Designing a Minibinder Against a Possible Pilin

The target is a possible pilin from an unclassified Synechococcus, and the sequence used here may be just one domain of it.

Target sequence: MGIVGILSSIALPNYFRQIQKTHQAEANATMAQMMATVAAFADEFGTQPKRWVDLNTMTTLMTNQGPAVIEDGDLTKAITLPGERYQLNRINSMNAEKYYVFEAIATNTAASDLNIIACIDLQTGASDQIIGRKDEAANINSLKCQGSSG

The starting design, a 74-residue minibinder: GKEELLKAIKETGKGKSESYKESVAMIEDVAKRSSPLDEEDRAILSLIYEAKGPENPTFAKYLSEFIEELKKNQ

In silico complex, binder last:
Amino acid sequence: MGIVGILSSIALPNYFRQIQKTHQAEANATMAQMMATVAAFADEFGTQPKRWVDLNTMTTLMTNQGPAVIEDGDLTKAITLPGERYQLNRINSMNAEKYYVFEAIATNTAASDLNIIACIDLQTGASDQIIGRKDEAANINSLKCQGSSG
Amino acid sequence: GKEELLKAIKETGKGKSESYKESVAMIEDVAKRSSPLDEEDRAILSLIYEAKGPENPTFAKYLSEFIEELKKNQ
Repeated sequence: MGIVGILSSIALPNYFRQIQKTHQAEANATMAQMMATVAAFADEFGTQPKRWVDLNTMTTLMTNQGPAVIEDGDLTKAITLPGERYQLNRINSMNAEKYYVFEAIATNTAASDLNIIACIDLQTGASDQIIGRKDEAANINSLKCQGSSG
Repeated sequence: GKEELLKAIKETGKGKSESYKESVAMIEDVAKRSSPLDEEDRAILSLIYEAKGPENPTFAKYLSEFIEELKKNQ
């Protein structure tokens, strides 16, 4: 075992965290695209998307199994993103018809702190998107889509 | 097969350092995916093998067999 082998053992956790952050950034970009698609759907059709397949009318939404299909269900049912590193779902109910809160959660349990949450208020146009950090997962109470305008 | 090798990897790393727990979590993450190994997956597994293998030959043996098993499914 050489010096390189010892350093690799010491550096592995940092390398893994860097990879996890890269996957979080990719999922964060997908979240932003999906949020824009929700807004575009609502603007184009005057109604709110409820199912993953609804979003395909604006921009094809890709899952780990290809374009979203009817069997992927309502936005509250989690889909797995391409690469299988994150799952994505809406977490607020249809009782908040024009208000959406989404979460993306890492499939790797070691990266559960690197979640992503986002909101969009289709009535006001307010939106917000925050990511979790080491040992500090993103909290829905930190989103700023409703409290600041009211 | 893949499931048995993953279980063996987990058992040989069990009770070891936090670095082992993190390495096993990364191996599990690779094993969960239905897609073929990509370059990132190969780099992860190779680095774990190089870092942990000299100090734990049994772990390295199972990890090597696991990698070969994953390659068969491509």

The site on the target has two parts. A helical stretch presents the nonpolar Leu12, Pro13, Tyr15, Phe16 and Ile19, followed by Gln20 and His23. Beside it, loops carry the polar Glu84, Arg85, Thr107 and Asn108. The binder meets this surface with its second and third helices and the loop between them.

All structures and binding outcomes here come from prediction, and none has been measured. Each variant is compared with the parent sequence, meaning the best design so far, and its substitutions are carried forward only if it does better.

1. Is this binder improved by changing Ile44 to Met? In the binder's third helix, Ile44 rests against the target's Ile19. Prediction: it appears so. Met44 reaches the target's Tyr15 and Phe16 as well as Ile19, and the binder's Leu47 and Ile48 both gain contact with target Leu12. The longer, flexible side chain probably spreads better across this nonpolar patch. Met44 joins the parent sequence.

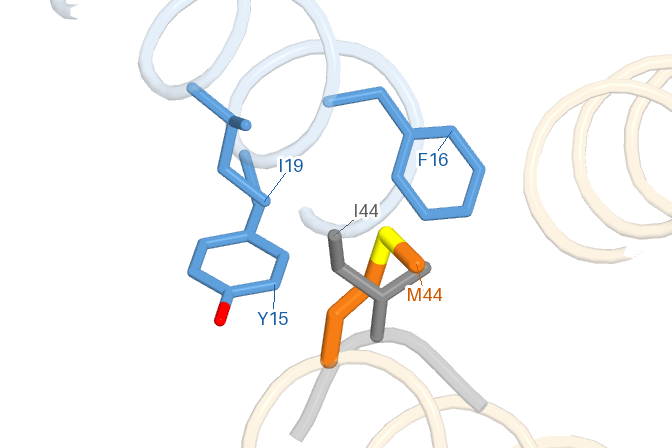
Binder Ile44 to Met, with the old side chain in gray, the new one in orange, and the target's Tyr15, Phe16 and Ile19 in blue. These views use one predicted model apiece and draw its polar contacts as dashes; some don't hold up in repeat predictions, and the text doesn't count them.

2. Is the target predicted to be bound less tightly after changing Lys32 to His and Asp38 to Val? Binder Lys32 only grazes target Thr107, while Asp38, in the binder's loop, forms a salt bridge with target Arg85. Prediction: yes, far less tightly in the model. His32 has no stable partner, and Val38 hardly reaches Arg85. The lost salt bridge is a plausible cause, though neither substitution is tested alone.

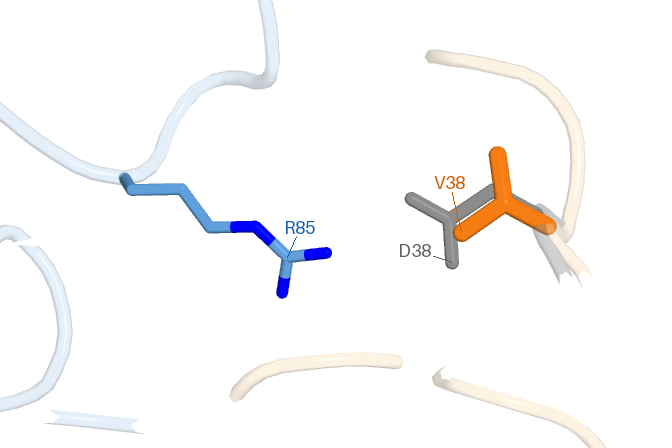
Binder Asp38 to Val, beside the target's Arg85.

3. Is predicted binding to the target enhanced by the Arg33 to Glu variant? This binder loop residue lies against target Glu84, close to the like charge of target Arg85. Prediction: no, computed binding is greatly diminished. The variant cannot be placed reliably, so its contacts are unknown. An acid might seem a better neighbor for Arg85, but it may be repelled by Glu84 and the binder's own nearby acids.

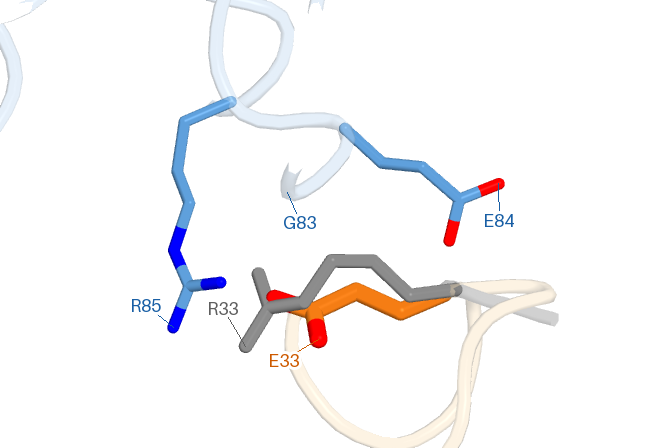
Binder Arg33 to Glu, overlaid on the parent's pose near the target's Gly83, Glu84 and Arg85.

4. How would Met44 to Leu change the binder's engagement with the target? Met44 spans the target's Tyr15, Phe16 and Ile19. Prediction: it weakens the modelled engagement. Leu44 keeps both aromatic contacts but misses Ile19, and binder Ile48 loses target Leu12. Leucine and isoleucine each cover only part of the patch, which suggests that methionine's unbranched reach is what helps.

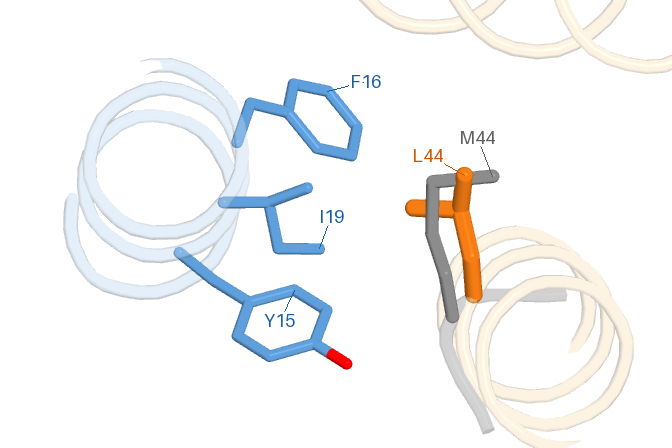
Binder Met44 to Leu, facing the target's Tyr15, Phe16 and Ile19.

5. Is this binder improved by changing Ser35 to Glu and Ala51 to Asp? Binder Ser35 hydrogen-bonds to target Glu84 through both backbone and side chain, and binder Ala51 sits against target Ser8. Prediction: it appears not; expected binding stays about the same. Glu35 hydrogen-bonds to the backbone of target Gly83 but lies against the like-charged Glu84. Asp51 meets target Leu12, which the binder's Leu47 and Ile48 lose. Gains and losses may simply cancel.

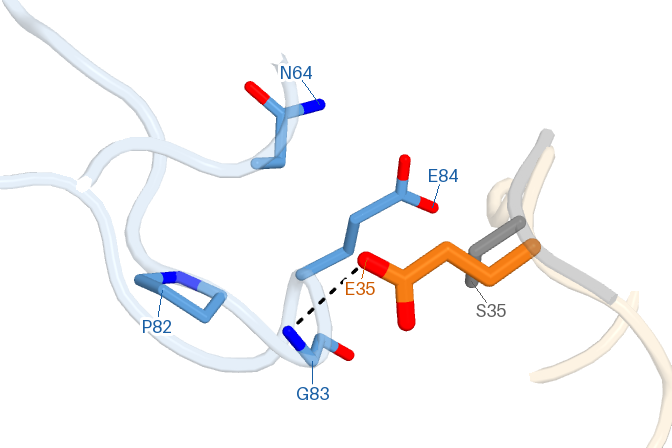
Binder Ser35 to Glu, among the target's Asn64, Pro82, Gly83 and Glu84.

6. Is the target expected to be bound less tightly after changing Glu50 to Met and Pro54 to Trp? Both sit in the binder's third helix and only brush target Val4. Prediction: yes, less tightly as modelled. Met50 skims the target's Val4, Gly5 and Ser8, Trp54 settles against Gly5, and the backbone of binder Ala51 gains a hydrogen bond to target Ser9. These added contacts do not explain the decline.

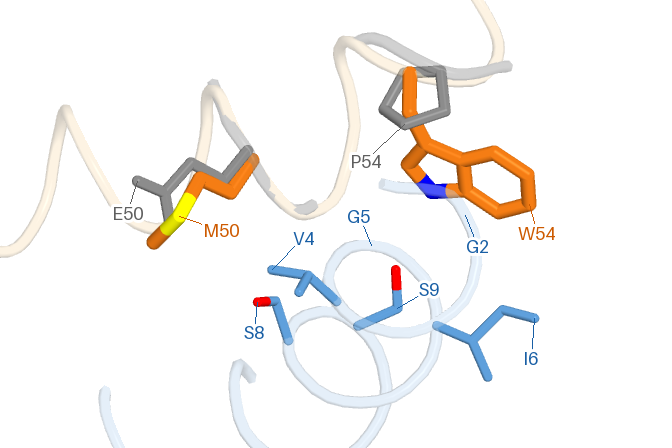
Binder Pro54 to Trp and Glu50 to Met, with the parent overlaid on the variant's pose near the target's Val4, Gly5, Ser8 and Ser9.

7. Is predicted binding to the target enhanced by the Met26 to Glu variant? Met26, in the binder's second helix, leans on target Phe16. Prediction: yes, computed binding is enhanced. Glu26 keeps that contact and adds hydrogen bonds to the target's Gln20 and Asn108. Binder Asp29 gains one to the Asn108 backbone, although binder Ile48 loses target Leu12. Glutamate seems to suit this boundary, with its carbon stem against the ring and its tip among polar groups. Glu26 is carried forward.

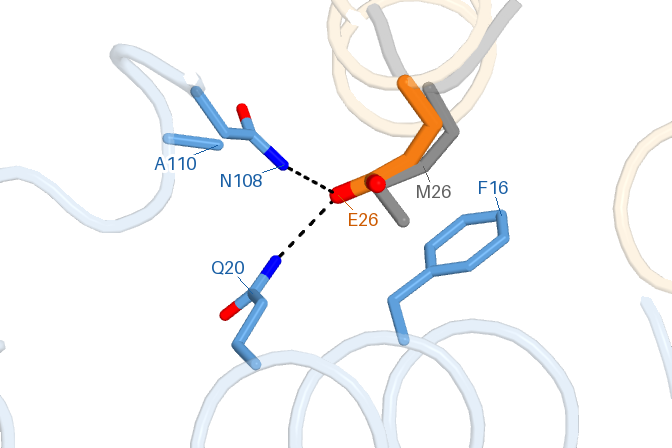
Binder Met26 to Glu, with the target's Phe16, Gln20, Asn108 and Ala110.

8. How would Glu26 to Arg change the binder's engagement with the target? Glu26 touches the target's Phe16 and hydrogen-bonds to its Gln20 and Asn108. Prediction: it is expected to weaken engagement sharply. No dependable bound arrangement emerges. Arginine is longer, positive and unable to accept hydrogen bonds as glutamate does, and the target's nearby Arg17 may repel it.

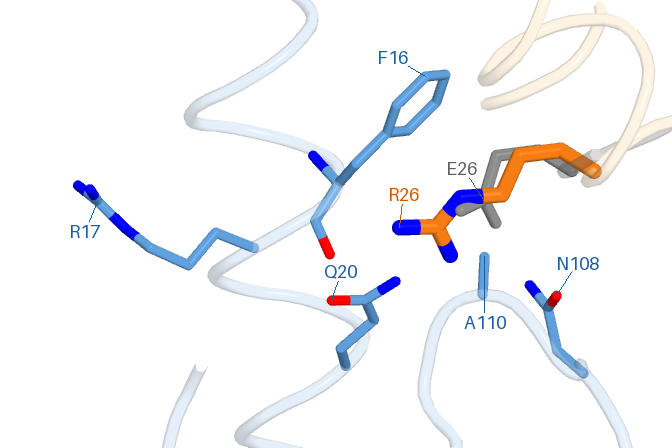
Binder Glu26 to Arg, near the target's Phe16, Arg17, Gln20 and Asn108.

9. Is this binder improved by changing Asp41 to Gly? From the binder's third helix, Asp41 forms a salt bridge with target Arg85. Prediction: it appears not; modelled binding worsens greatly. The binder's position on the target becomes uncertain. Glycine removes the charge that pairs with Arg85 and also tends to loosen helices, so either effect could contribute.

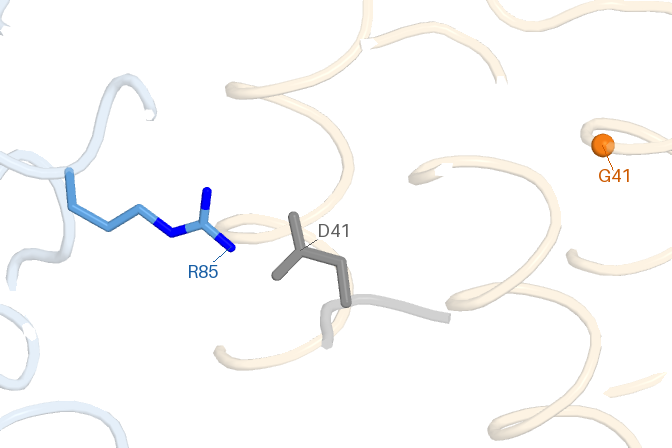
Binder Asp41 to Gly, overlaid on the parent's pose beside the target's Arg85.

10. Is the target predicted to be bound less tightly after Glu50 to Met alone? Binder Glu50 makes only glancing contact with target Val4. Prediction: no, about equally tightly in the model. Met50 is just as peripheral, which probably explains the indifference. This hints that Trp54, alone or in combination, caused the decline in variant 6, although the parent sequence has since changed.

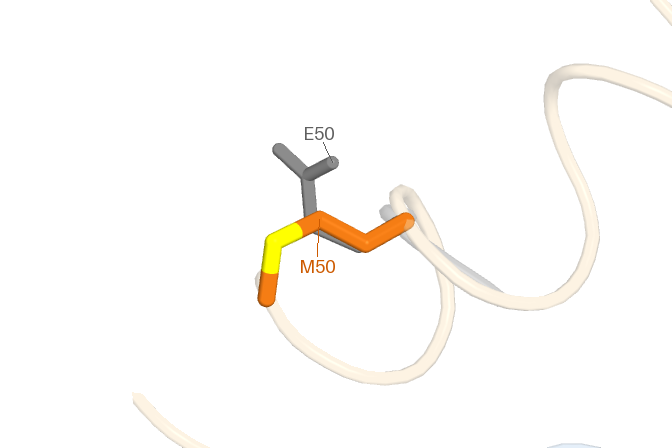
Binder Glu50 to Met, with no target residue close enough to draw.

11. Is predicted binding to the target enhanced by the variant combining Ser19 to Glu and Ser35 to Met? Ser19, in the binder's second helix, hydrogen-bonds to the backbone of target Ser8, and binder Ser35 hydrogen-bonds to target Glu84. Prediction: yes, expected binding is enhanced. Glu19 lies across the target's Leu12 and Pro13, Met35 rests on Glu84, and binder Ala51 eases away from Ser8. Longer side chains may cover enough surface to repay the lost hydrogen bonds, but neither can be credited alone. Both enter the parent sequence.

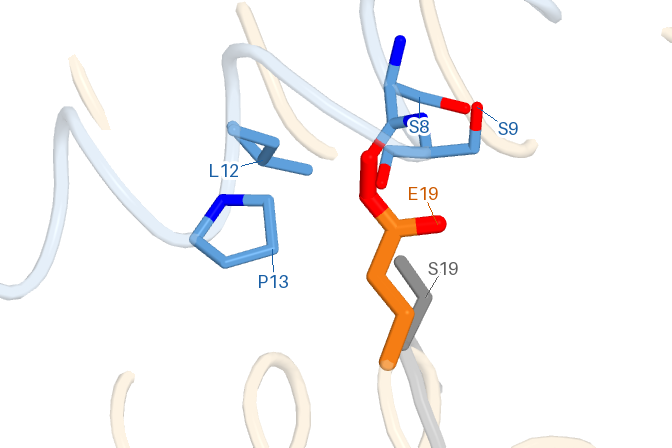
Binder Ser19 to Glu, alongside the target's Ser8, Ser9, Leu12 and Pro13.

12. How would returning Glu26 to Met change the binder's engagement with the target? Glu26 still links the target's Phe16, Gln20 and Asn108. Prediction: it weakens the computed engagement. Met26 retains only Phe16. Binder Arg33 trades a hydrogen bond to the backbone of target Glu84 for simple contact, and binder Glu40 no longer nestles against target His23, though binder Met44 regains target Ile19. As in variant 7, glutamate's hydrogen bonds look like the important difference.

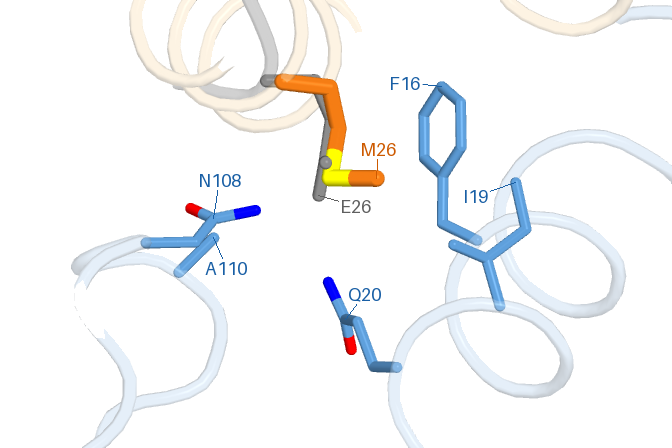
Binder Glu26 to Met, with the target's Phe16, Ile19, Gln20 and Asn108.

13. Is this binder improved by reverting both Glu19 to Ser and Glu26 to Met? Glu19 covers the target's Leu12 and Pro13, while Glu26 engages its Phe16, Gln20 and Asn108. Prediction: it appears not; modelled binding worsens. Ser19 scarcely reaches Leu12, Met26 keeps only Phe16, and the other shifts seen in variant 12 recur. Since Met26 is already unfavorable alone, this says little about binder position 19.

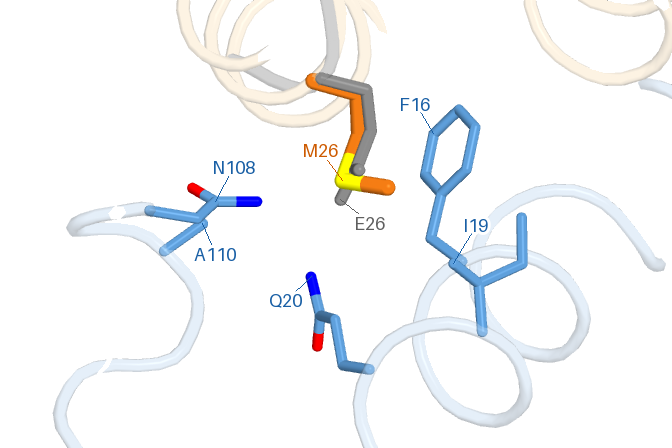
Binder Glu26 to Met in the double variant, near the target's Phe16, Ile19, Gln20 and Asn108.

14. Is the target predicted to be bound less tightly after changing Asp29 to Leu and Ala51 to Ile? Binder Asp29 hydrogen-bonds to the target's Thr107 and the backbone of its Asn108, while binder Ala51 just skims target Ser8 and Leu12. Prediction: yes, it is expected to be bound far less tightly. The complex is too uncertain to read contacts from. Leucine's side chain cannot replace those hydrogen bonds, a likely cost, but the bulkier Ile51 could also be responsible.

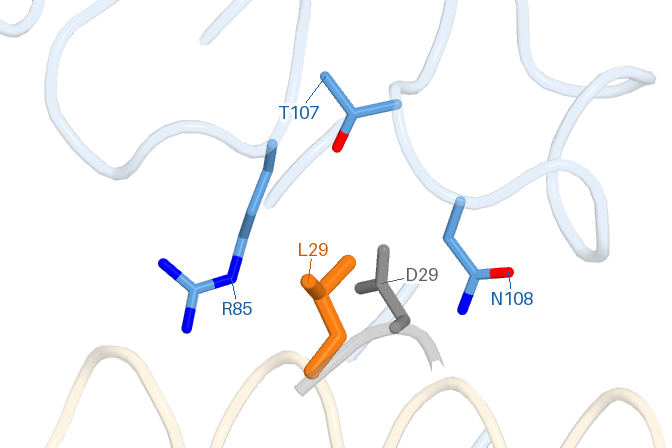
Binder Asp29 to Leu, beside the target's Arg85, Thr107 and Asn108.

15. Is predicted binding to the target enhanced by the variant with Met44 to Asp and Lys52 to Thr? Binder Met44 presses against the target's Tyr15 and Phe16, while Lys52, further along the same helix, has no consistent target contact. Prediction: no, computed binding is severely diminished. The model finds no convincing placement. Putting a short, charged side chain against aromatic rings is probably costly, although the two substitutions are not separated.

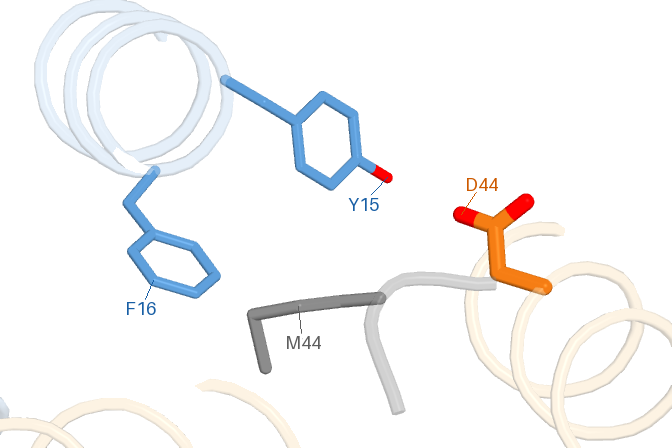
Binder Met44 to Asp, overlaid on the parent's pose by the target's Tyr15 and Phe16.

16. How would Lys52 to Leu change the binder's engagement with the target? Lys52 makes no lasting contact across the interface. Prediction: it leaves modelled engagement essentially unchanged. Leu52 merely brushes target Ser9. Elsewhere, binder Met35 gains target Gly83, binder Glu19 loses target Pro13, and binder Arg33 touches target Glu84 without its former hydrogen bond. Position 52 seems too marginal for a nonpolar side chain to help.

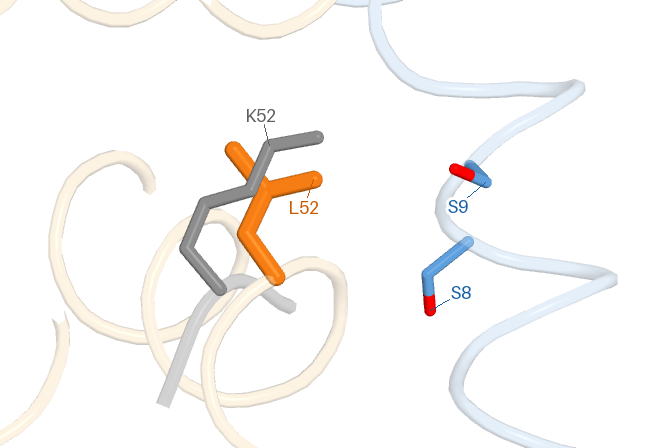
Binder Lys52 to Leu, near the target's Ser8 and Ser9.

17. Is this binder improved by changing Ser23 to Ala? Ser23, in the binder's second helix, sits against target Phe16. Prediction: it appears not; expected binding worsens. Ala23 still touches Phe16, and the binder's Arg33, Met35 and Met44 gain contact with the target's Glu84, Gly83 and Ile19, respectively. The serine hydroxyl seems to matter, but the contacts do not show why.

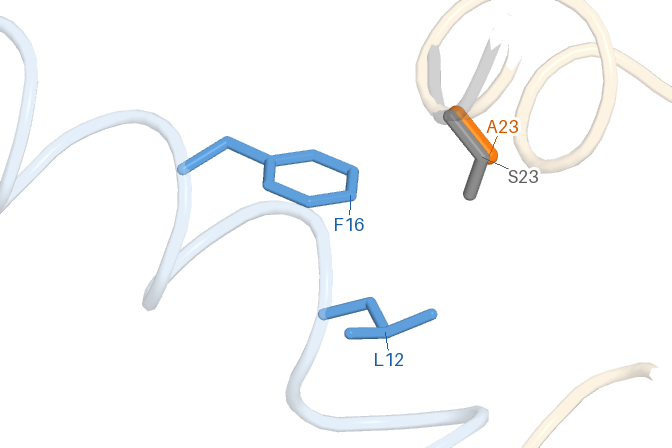
Binder Ser23 to Ala, facing the target's Leu12 and Phe16.

The best design overall is variant 11, which carries Ser19 to Glu, Met26 to Glu, Ser35 to Met and Ile44 to Met. It is predicted to bind far better than the starting design, and its interface is modelled with confidence.

Final sequence: GKEELLKAIKETGKGKSEEYKESVAEIEDVAKRSMPLDEEDRAMLSLIYEAKGPENPTFAKYLSEFIEELKKNQ

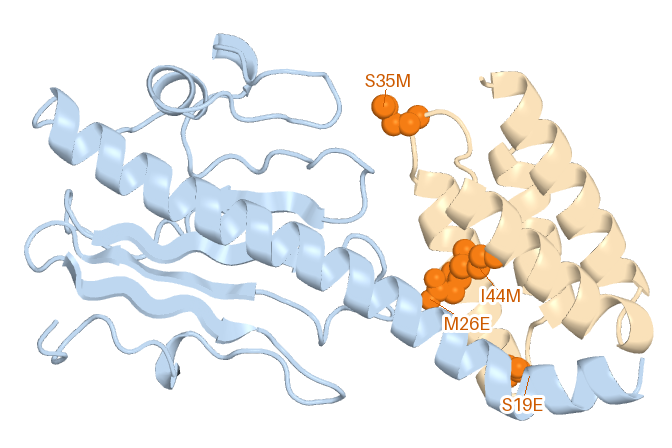
The whole final complex, with the target in pale blue, the binder in pale orange, and side chains that differ from the start as orange spheres.

So what does this target want from a binder? Along its nonpolar helical face, the predictions favor a long, flexible hydrophobic side chain at binder position 44, where methionine covers target Tyr15 and Phe16 and outperforms isoleucine and leucine. The binder's Glu22, Ser23, Leu47 and Ile48 complete the cover, with serine preferred to alanine at 23. Where that face turns polar, they favor glutamate at binder position 26, touching target Phe16 while hydrogen-bonding to Gln20 and Asn108.

At the target's loops, the favored design keeps binder Asp29 against target Thr107 and Asn108, and gathers the binder's acidic Asp38, Glu40 and Asp41 around target Arg85. The binder's Arg33 and Ser34 hold target Glu84. Its Glu19 and Met35 are favored as a pair, with their separate contributions unresolved.

The predictions argue most clearly against reversing the charge at binder position 26 or 33 and against replacing Asp41 with glycine. Nonpolar residues at 29 or 38, an acid at 44 and tryptophan at 54 also look best avoided, though each was tried only alongside another substitution. Methionine at 50 or leucine at 52, on the rim of the interface, brings no predicted gain.